The target is a phosphoribosyltransferase domain-containing protein from a marine metagenome.

Target sequence: MGSYSYFYDEYHNDVAQLVERFKKIPNPHIVSIYRGSLPLGVHLSNIFKCPLSIVKYQSRDGEDSKAEWLLNLTADKSVRNNPKFFPHLIVVDDIYDTGETFRAVKALSEFQDNPDYSLMALFGNKNDDGVHYLHEQLRKWIVFPWERTPDPVHVHTEQCKHE

Starting binder sequence: MSPEEAFLEAIRKSGDPEEARIVFRALYYIVKEGYDITAEVVKAILKAAGLEGLAKAFDKLKDESSKEEVKDKIIKIYEEVMSQ

The predicted pose of the binder on its target:
């Protein structure tokens, strides 16, 4: 199985597409899936100037798929762009694979009680859970720009540029 | 001692040192790209990665600390770790 190196240029173009798709949502709240989407989630929350919450998906032996909040600000009215209404949750992940993660997230009470939300990823393999994704993964290992280890030579020189 | 020494000890005591390094590299990328991130978010991420000692090193930052203070601390700790 091959790998695909995903660079900052492509990432920034993809972020622009996501922003364009969701820019008219009046009361957004980003929900980042720990841990691969943390840079994307923080980036989008900065662009939309909205709060960020974090969920972790953990598959346990047996089939007990479960999501849990690592940080849940969805009920905190003081951080909402519009405190009168529950926000439109935008769940982000780096890769939409089997859909187990998104299904576990949708089972959280915040999503069950507030069905007007969005689900998205950068890469995906199929679309049967209402997830919007930008690129087919095509069974490749995706190496994200924030996952690359800096070259030790670059860490020690002042003329190195990473972007 | 210094926040940098606390970070190195937290990595050593982590139950998953590789995950801890991956998570902190993501935090450094966030700060390097200039995105704002709060101390509350950083502490939640570090705790999830099993970096309880490092999350405590951020305890001296109030949740209302300036985003610049949070960014400076992330950069300083990361560069110290990478320099050995």
């Amino acid at each position: 199985m091959g790998s695909y190196s995903y660079f900052y240029d492509e990432y920034h173009n993809d972020v622009a597409q996501l922003v364009e798709r969701f820019k008219k949502i009046p009361n957004p709240h980003i929900v980042s899936i720990y841990r691969g989407s943390l840079p994307l989630g923080v980036h989008l929350s900065n662009i939309f100037k909205c709060p960020l919450s974090i969920v972790k998906y953990q598959s346990r032996d047996g089939e007990d798929s479960k999501a849990e909040w690592l940080l849940n600000l969805t009920a905190d009215k003081s951080v909402r762009n519009n405190p009168k209404f529950f926000p439109h949750l935008i769940v982000v992940d780096d890769i939409y694979d089997t859909g187990e993660t998104f299904r576990a997230v949708k089972a959280l009470s915040e999503f069950q009680d507030n069905p007007d939300y969005s689900l998205m990823a950068l890469f995906g393999n199929k679309n049967d859970d209402g997830v919007h994704y930008l690129h087919e993964q095509l069974r490749k290992w995706i190496v994200f720009p924030w996952e690359r280890t800096p070259d030790p030579v670059h860490v020690h020189t002042e003329q190195c540029k990473h972007e | 001692m210094s926040p940098e020494e606390a970070f190195l000890e937290a990595i050593r005591k982590s139950g998953d040192p590789e995950e801890a390094r991956i998570v902190f590299r993501a935090l450094y990328y966030i700060v390097k790209e200039g995105y704002d991130i709060t101390a509350e978010v950083v502490k939640a991420i570090l705790k999830a990665a099993g970096l309880e000692g490092l999350a405590k090193a951020f305890d001296k930052l109030k949740d209302e600390s300036s985003k610049e203070e949070v960014k400076d601390k992330i950069i300083k700790i990361y560069e110290e770790v990478m320099s050995q």

Nothing here rests on binding measurements; every structure and outcome is a computed prediction.

The first trial, Ala48Val, changes a binder residue in helix 3 that rests against target Tyr34 and Leu70. The result is a large predicted loss, and the starting design remains the parent sequence. The variant has no reliable binding pose, which suggests that a branched side chain does not fit here.

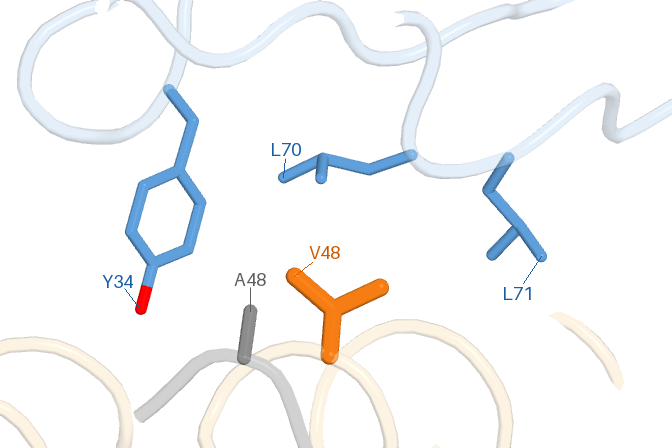
Ala48Val beside target Tyr34, Leu70 and Leu71, with the old side chain gray, the new one orange and target residues blue. In every panel, a dashed line is a polar contact in that particular model; some don't hold up in repeat predictions, and the text doesn't count them.

In Glu19Ala+Asp36Gln, the original glutamate of helix 2 hydrogen-bonds to target Tyr34 and forms a salt bridge with Arg35, while the loop aspartate has a backbone hydrogen bond with target Asn46. The pair is predicted to be very harmful, leaving the binder's placement uncertain. Alanine can replace neither polar interaction, a plausible cause, though the mutations are not tested separately.

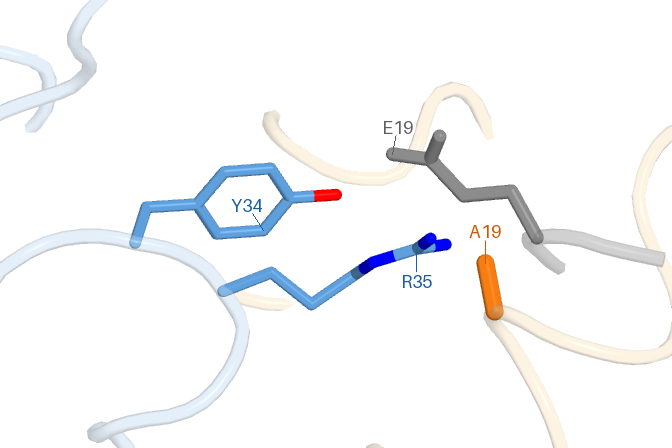
Glu19Ala with target Tyr34 and Arg35.

Arg25His+Asp36Thr replaces an arginine lying against target Arg148, along with the same loop aspartate. A predicted loss follows. His25 hydrogen-bonds to the backbone of target Trp146 and Arg148, and Thr36 adds a hydrogen bond to target Asn46. However, the binder shifts and its Tyr29 leaves target Pro39, which may outweigh the new bonds.

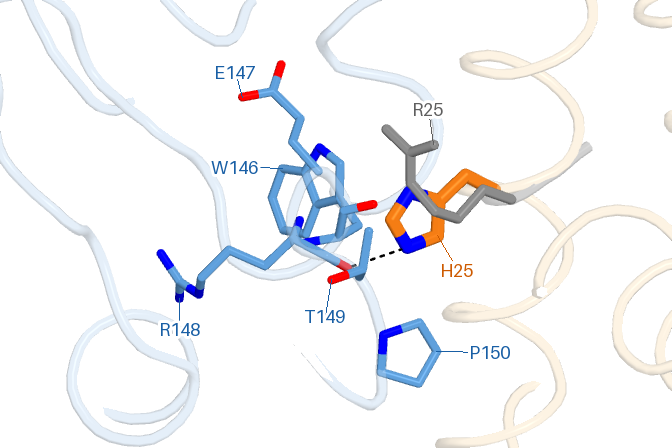
Ar­g25His alongside target residues Trp146 to Pro150.

Ile30Ala shortens a helix 2 side chain that touches target Pro39 and Val42. The predicted loss is large, and no dependable pose emerges. Alanine is probably too small to cover this nonpolar patch of target helix.

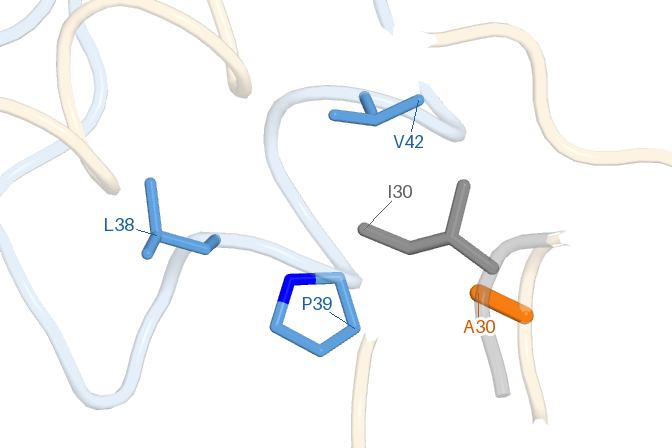
Ile30Ala laid onto the parent's pose, near target Leu38, Pro39 and Val42.

Leu61Tyr alters a binder loop residue with no lasting target contact. It is predicted to be helpful and joins the parent sequence. The tyrosine makes no consistent contact either, so the interface does not explain the gain.

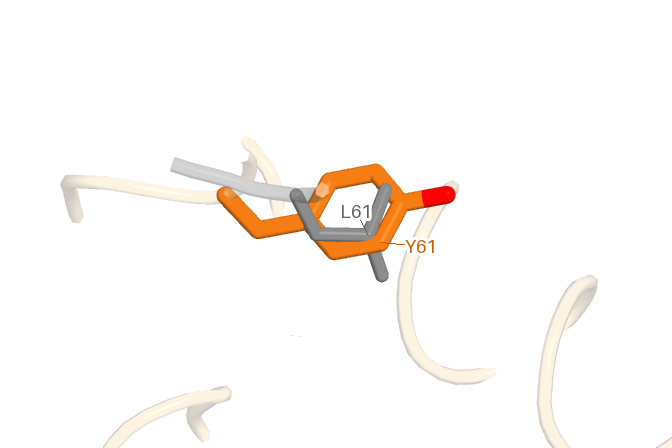
Leu61Tyr, with no target residue near enough to draw.

Ala48Trp returns to the alanine beside target Tyr34 and Leu70, now with a bulky aromatic ring. This is predicted to be very harmful, and the binder cannot be placed reliably. Together with the valine result, it points to a tight space at position 48.

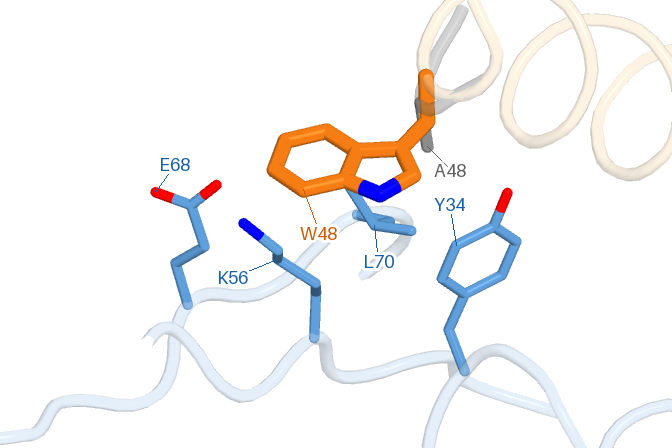
Ala48Trp among target Tyr34, Lys56, Glu68 and Leu70.

Ile22Glu+Ile30Tyr replaces two helix 2 isoleucines, the first against target Arg35 and the second against Pro39 and Val42. The trial gives a large predicted loss and no trustworthy pose. Glutamate could in principle pair with the arginine, but lost nonpolar contact at 22 or crowding at 30 may matter more.

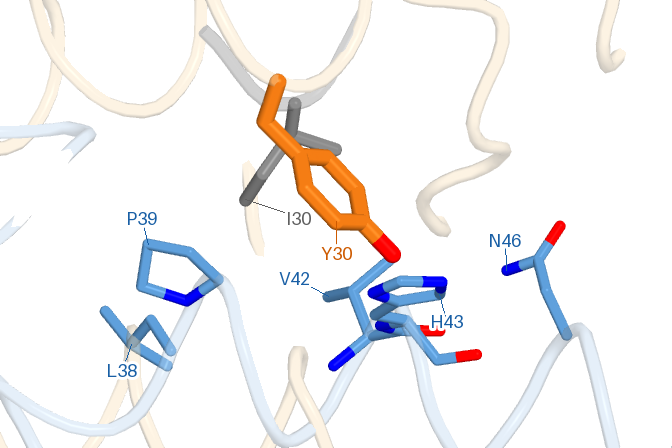
Ile30Tyr laid onto the parent's pose, near target Leu38, Pro39, Val42, His43 and Asn46.

Tyr35Ser+Ala49Ser changes a loop tyrosine that lies against and hydrogen-bonds to target His43, and a helix 3 alanine that grazes target Tyr34. Together they bring a large predicted loss. Ser49 gains a hydrogen bond to Tyr34, but Ser35 only skims the target, and binder Ile22 loses target Arg35. Removing the ring may be costly, although either serine could be responsible.

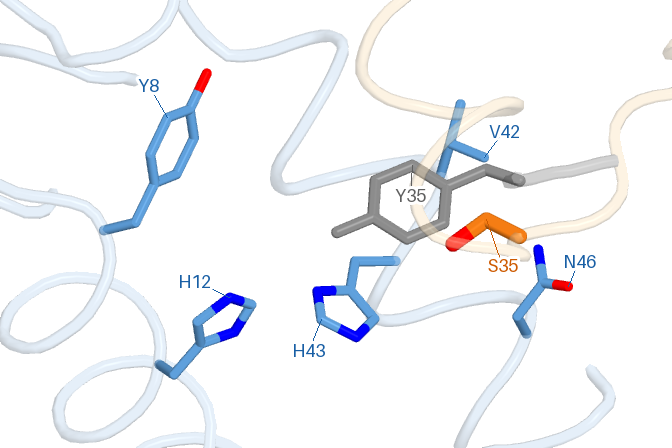
Tyr35Ser with target Tyr8, His12, Val42, His43 and Asn46.

Glu40Met+Ala49Ser combines the same mutation at 49 with replacement of a helix 3 glutamate touching target Leu71. The combination is predicted to be very harmful. Met40 reaches both target Leu71 and Leu73, and Ser49 again bonds to target Tyr34 while binder Ile22 loses Arg35. The repeated pattern casts suspicion on Ser49, without isolating it.

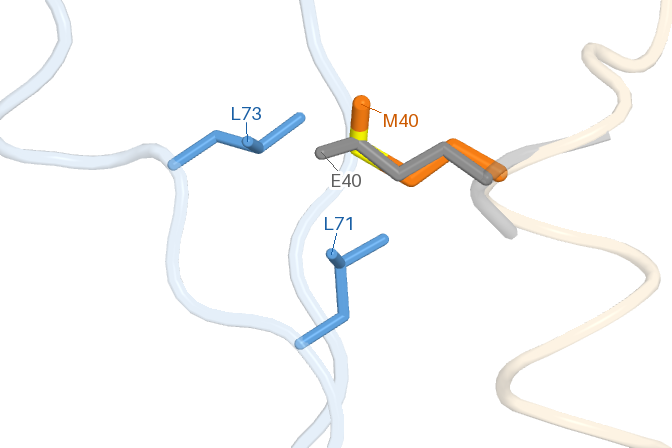
Glu40Met beside target Leu71 and Leu73.

Glu19Ile+Arg25Lys replaces the glutamate engaging target Tyr34 and Arg35, and an arginine that now only brushes target Trp146 and Thr149. A large predicted loss results, with no settled pose. Both trials that remove Glu19 fare badly, consistent with a need for its carboxylate, but each includes another mutation.

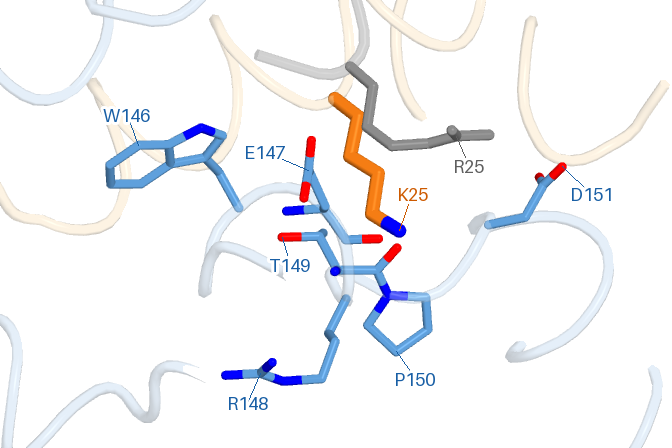
Arg25Lys laid onto the parent's pose, along target residues Trp146 to Asp151.

Val23Tyr enlarges a helix 2 residue nestled against target Tyr34 and Arg35. The mutation is predicted to be very harmful. No convincing complex forms in the model, possibly because the ring needs more room than these target side chains leave.

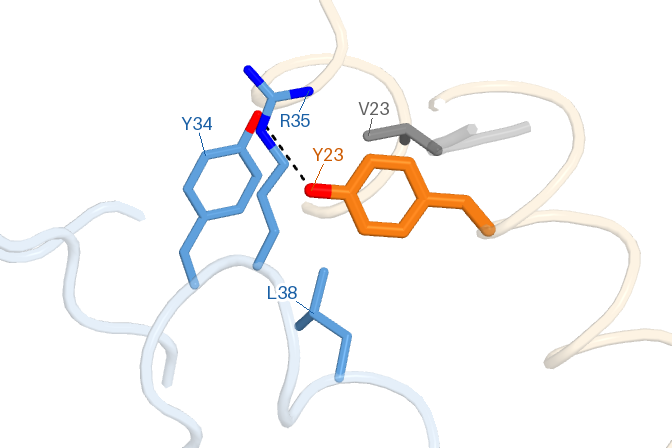
Val23Tyr near target Tyr34, Arg35 and Leu38.

Tyr29Phe removes the hydroxyl from a helix 2 ring that contacts target Tyr8, Pro39 and Trp146. This yields a predicted gain and is carried into the parent sequence. Phe29 keeps those partners and adds target Pro145. A site lined with aromatic rings and prolines probably suits a wholly nonpolar side chain better.

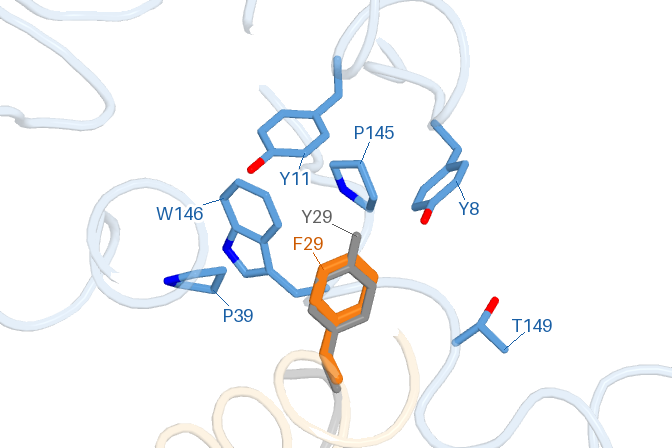
Tyr29Phe among target Tyr8, Pro39, Pro145 and Trp146.

Ala26Ile+Glu33Lys changes two helix 2 residues: an alanine touching target Pro39 and a glutamate that contacts and hydrogen-bonds to target Tyr8. The pair is predicted to be helpful, and both enter the parent sequence. Ile26 spans target Arg35, Pro39 and Trp146, while Lys33 stays against Tyr8 without the hydrogen bond, and binder Val23 loses Arg35. Better filling at 26 is a likely reason, but the contributions cannot be separated.

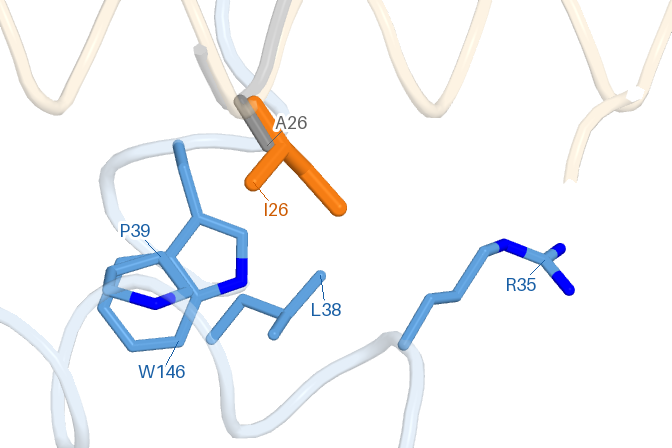
Ala26Ile with target Arg35, Leu38, Pro39 and Trp146.

Ile22Gln+Val23Phe replaces neighbors that lean on target Arg35 and Tyr34, respectively. The predicted loss is large. Phe23 touches both target residues, but Gln22 scarcely reaches Arg35, binder Glu19 loses its hold on Tyr34, and binder Ile26 leaves target Trp146. As with tyrosine, a ring at 23 may disturb its surroundings, and the polar residue at 22 may contribute.

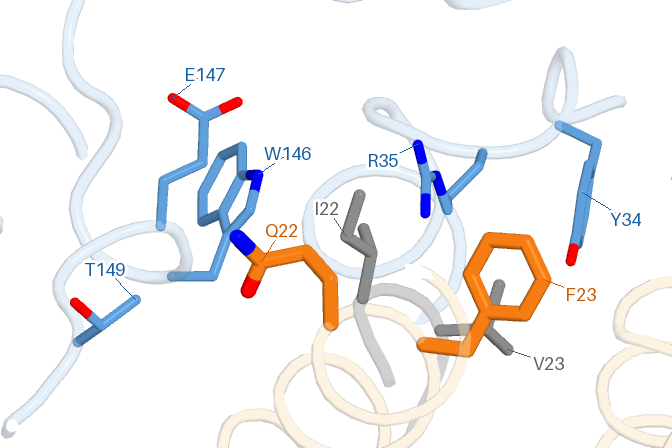
Ile22Gln+Val23Phe near target Tyr34, Arg35 and Trp146.

Ile30Val trims a carbon from the side chain covering target Pro39 and Val42. It is predicted to be harmless but brings no gain, so the parent sequence keeps isoleucine. Valine retains both contacts, although binder Ile26 loses target Trp146. Unlike alanine, it apparently preserves enough nonpolar surface.

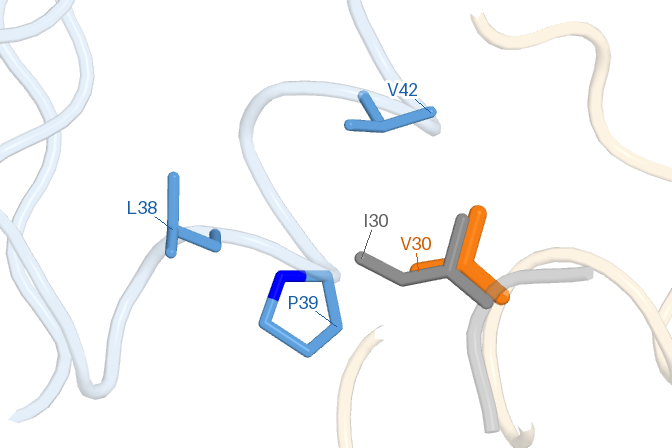
Ile30Val beside target Leu38, Pro39 and Val42.

Glu4Ala+Ala57Glu alters residues in binder helices 1 and 4, neither in regular contact with the target. The outcome is a predicted gain, and the parent sequence takes both. The new residues also stay off the interface, but binder Phe7 now meets target Val153, and binder Arg21 meets Asp151 and Val153. An indirect effect at this target loop is possible, though its mechanism is unclear.

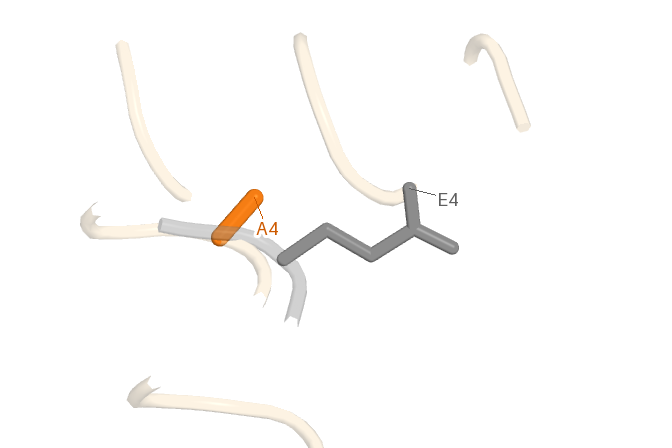
Glu4Ala, with no target residue close enough to show.

Glu40Arg reverses the charge of the binder residue beside target Leu71. The prediction is essentially unchanged, and Glu40 stays. Arg40 adds contact with target Leu73 and a salt bridge to Asp76. Elsewhere, binder Ala44 and Met82 gain contacts while binder Arg25 loses target Pro152. These changes may offset one another.

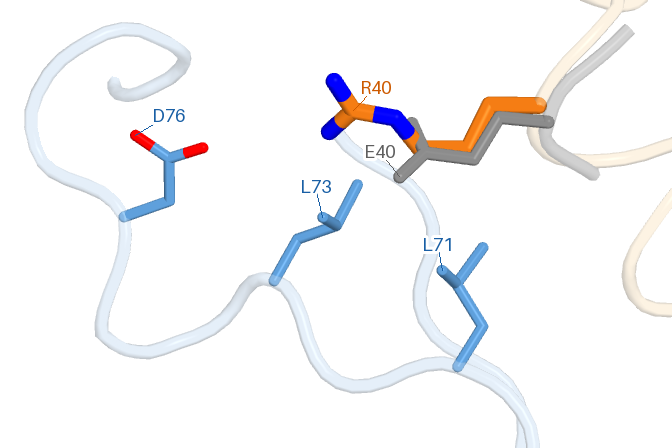
Glu40Arg with target Leu71, Leu73 and Asp76.

Ile22Leu+Phe24Tyr changes the isoleucine against target Arg35 and a helix 2 phenylalanine with no persistent target contact. The pair is predicted to be neutral and is not kept. Leu22 still touches Arg35, although binder Ile26 no longer does, and Tyr24 remains off the interface. Position 22 seems to tolerate another nonpolar residue of similar size.

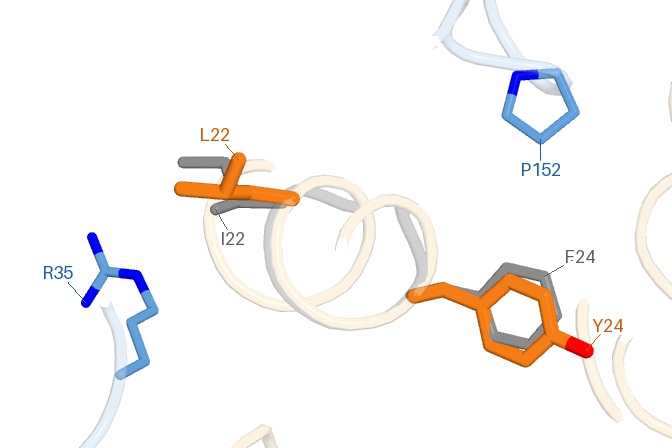
Ile22Leu+Phe24Tyr with target Arg35 and Pro152.

The best design carries Glu4Ala+Ala26Ile+Tyr29Phe+Glu33Lys+Ala57Glu+Leu61Tyr. It shows a large predicted gain over the start, and its interface is modelled with confidence.

Final binder sequence: MSPAEAFLEAIRKSGDPEEARIVFRILYFIVKKGYDITAEVVKAILKAAGLEGLAKEFDKYKDESSKEEVKDKIIKIYEEVMSQ

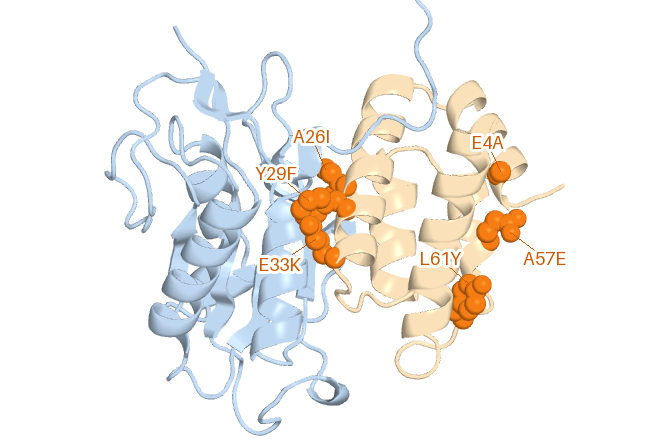
The final complex, with the target pale blue, the binder pale orange and side chains that differ from the start as orange spheres.

Against this target, the predictions favor a closely fitted nonpolar face on binder helix 2. Phenylalanine at 29 sits among target Tyr8, Pro39, Pro145 and Trp146, isoleucine at 26 bridges Arg35, Pro39 and Trp146, and isoleucine or valine at 30 covers Pro39 and Val42. Around target Tyr34 and Arg35, they favor a binder with valine at 23, alanine at 48 and, judging from paired mutations, glutamate at 19 and isoleucine or leucine at 22.

At the edges, the favored design keeps binder Tyr35 against target His43, and binder Arg21, Arg25 and Tyr78 along the target loop from Thr149 to Val153. Binder position 40 accepts either charge. The predictions argue against rings at 23, larger residues at 48 and alanine at 30, and less certainly against polar residues at 22 and serine at 49. An added hydrogen bond or salt bridge does not ensure a predicted gain when existing contacts are lost along with it.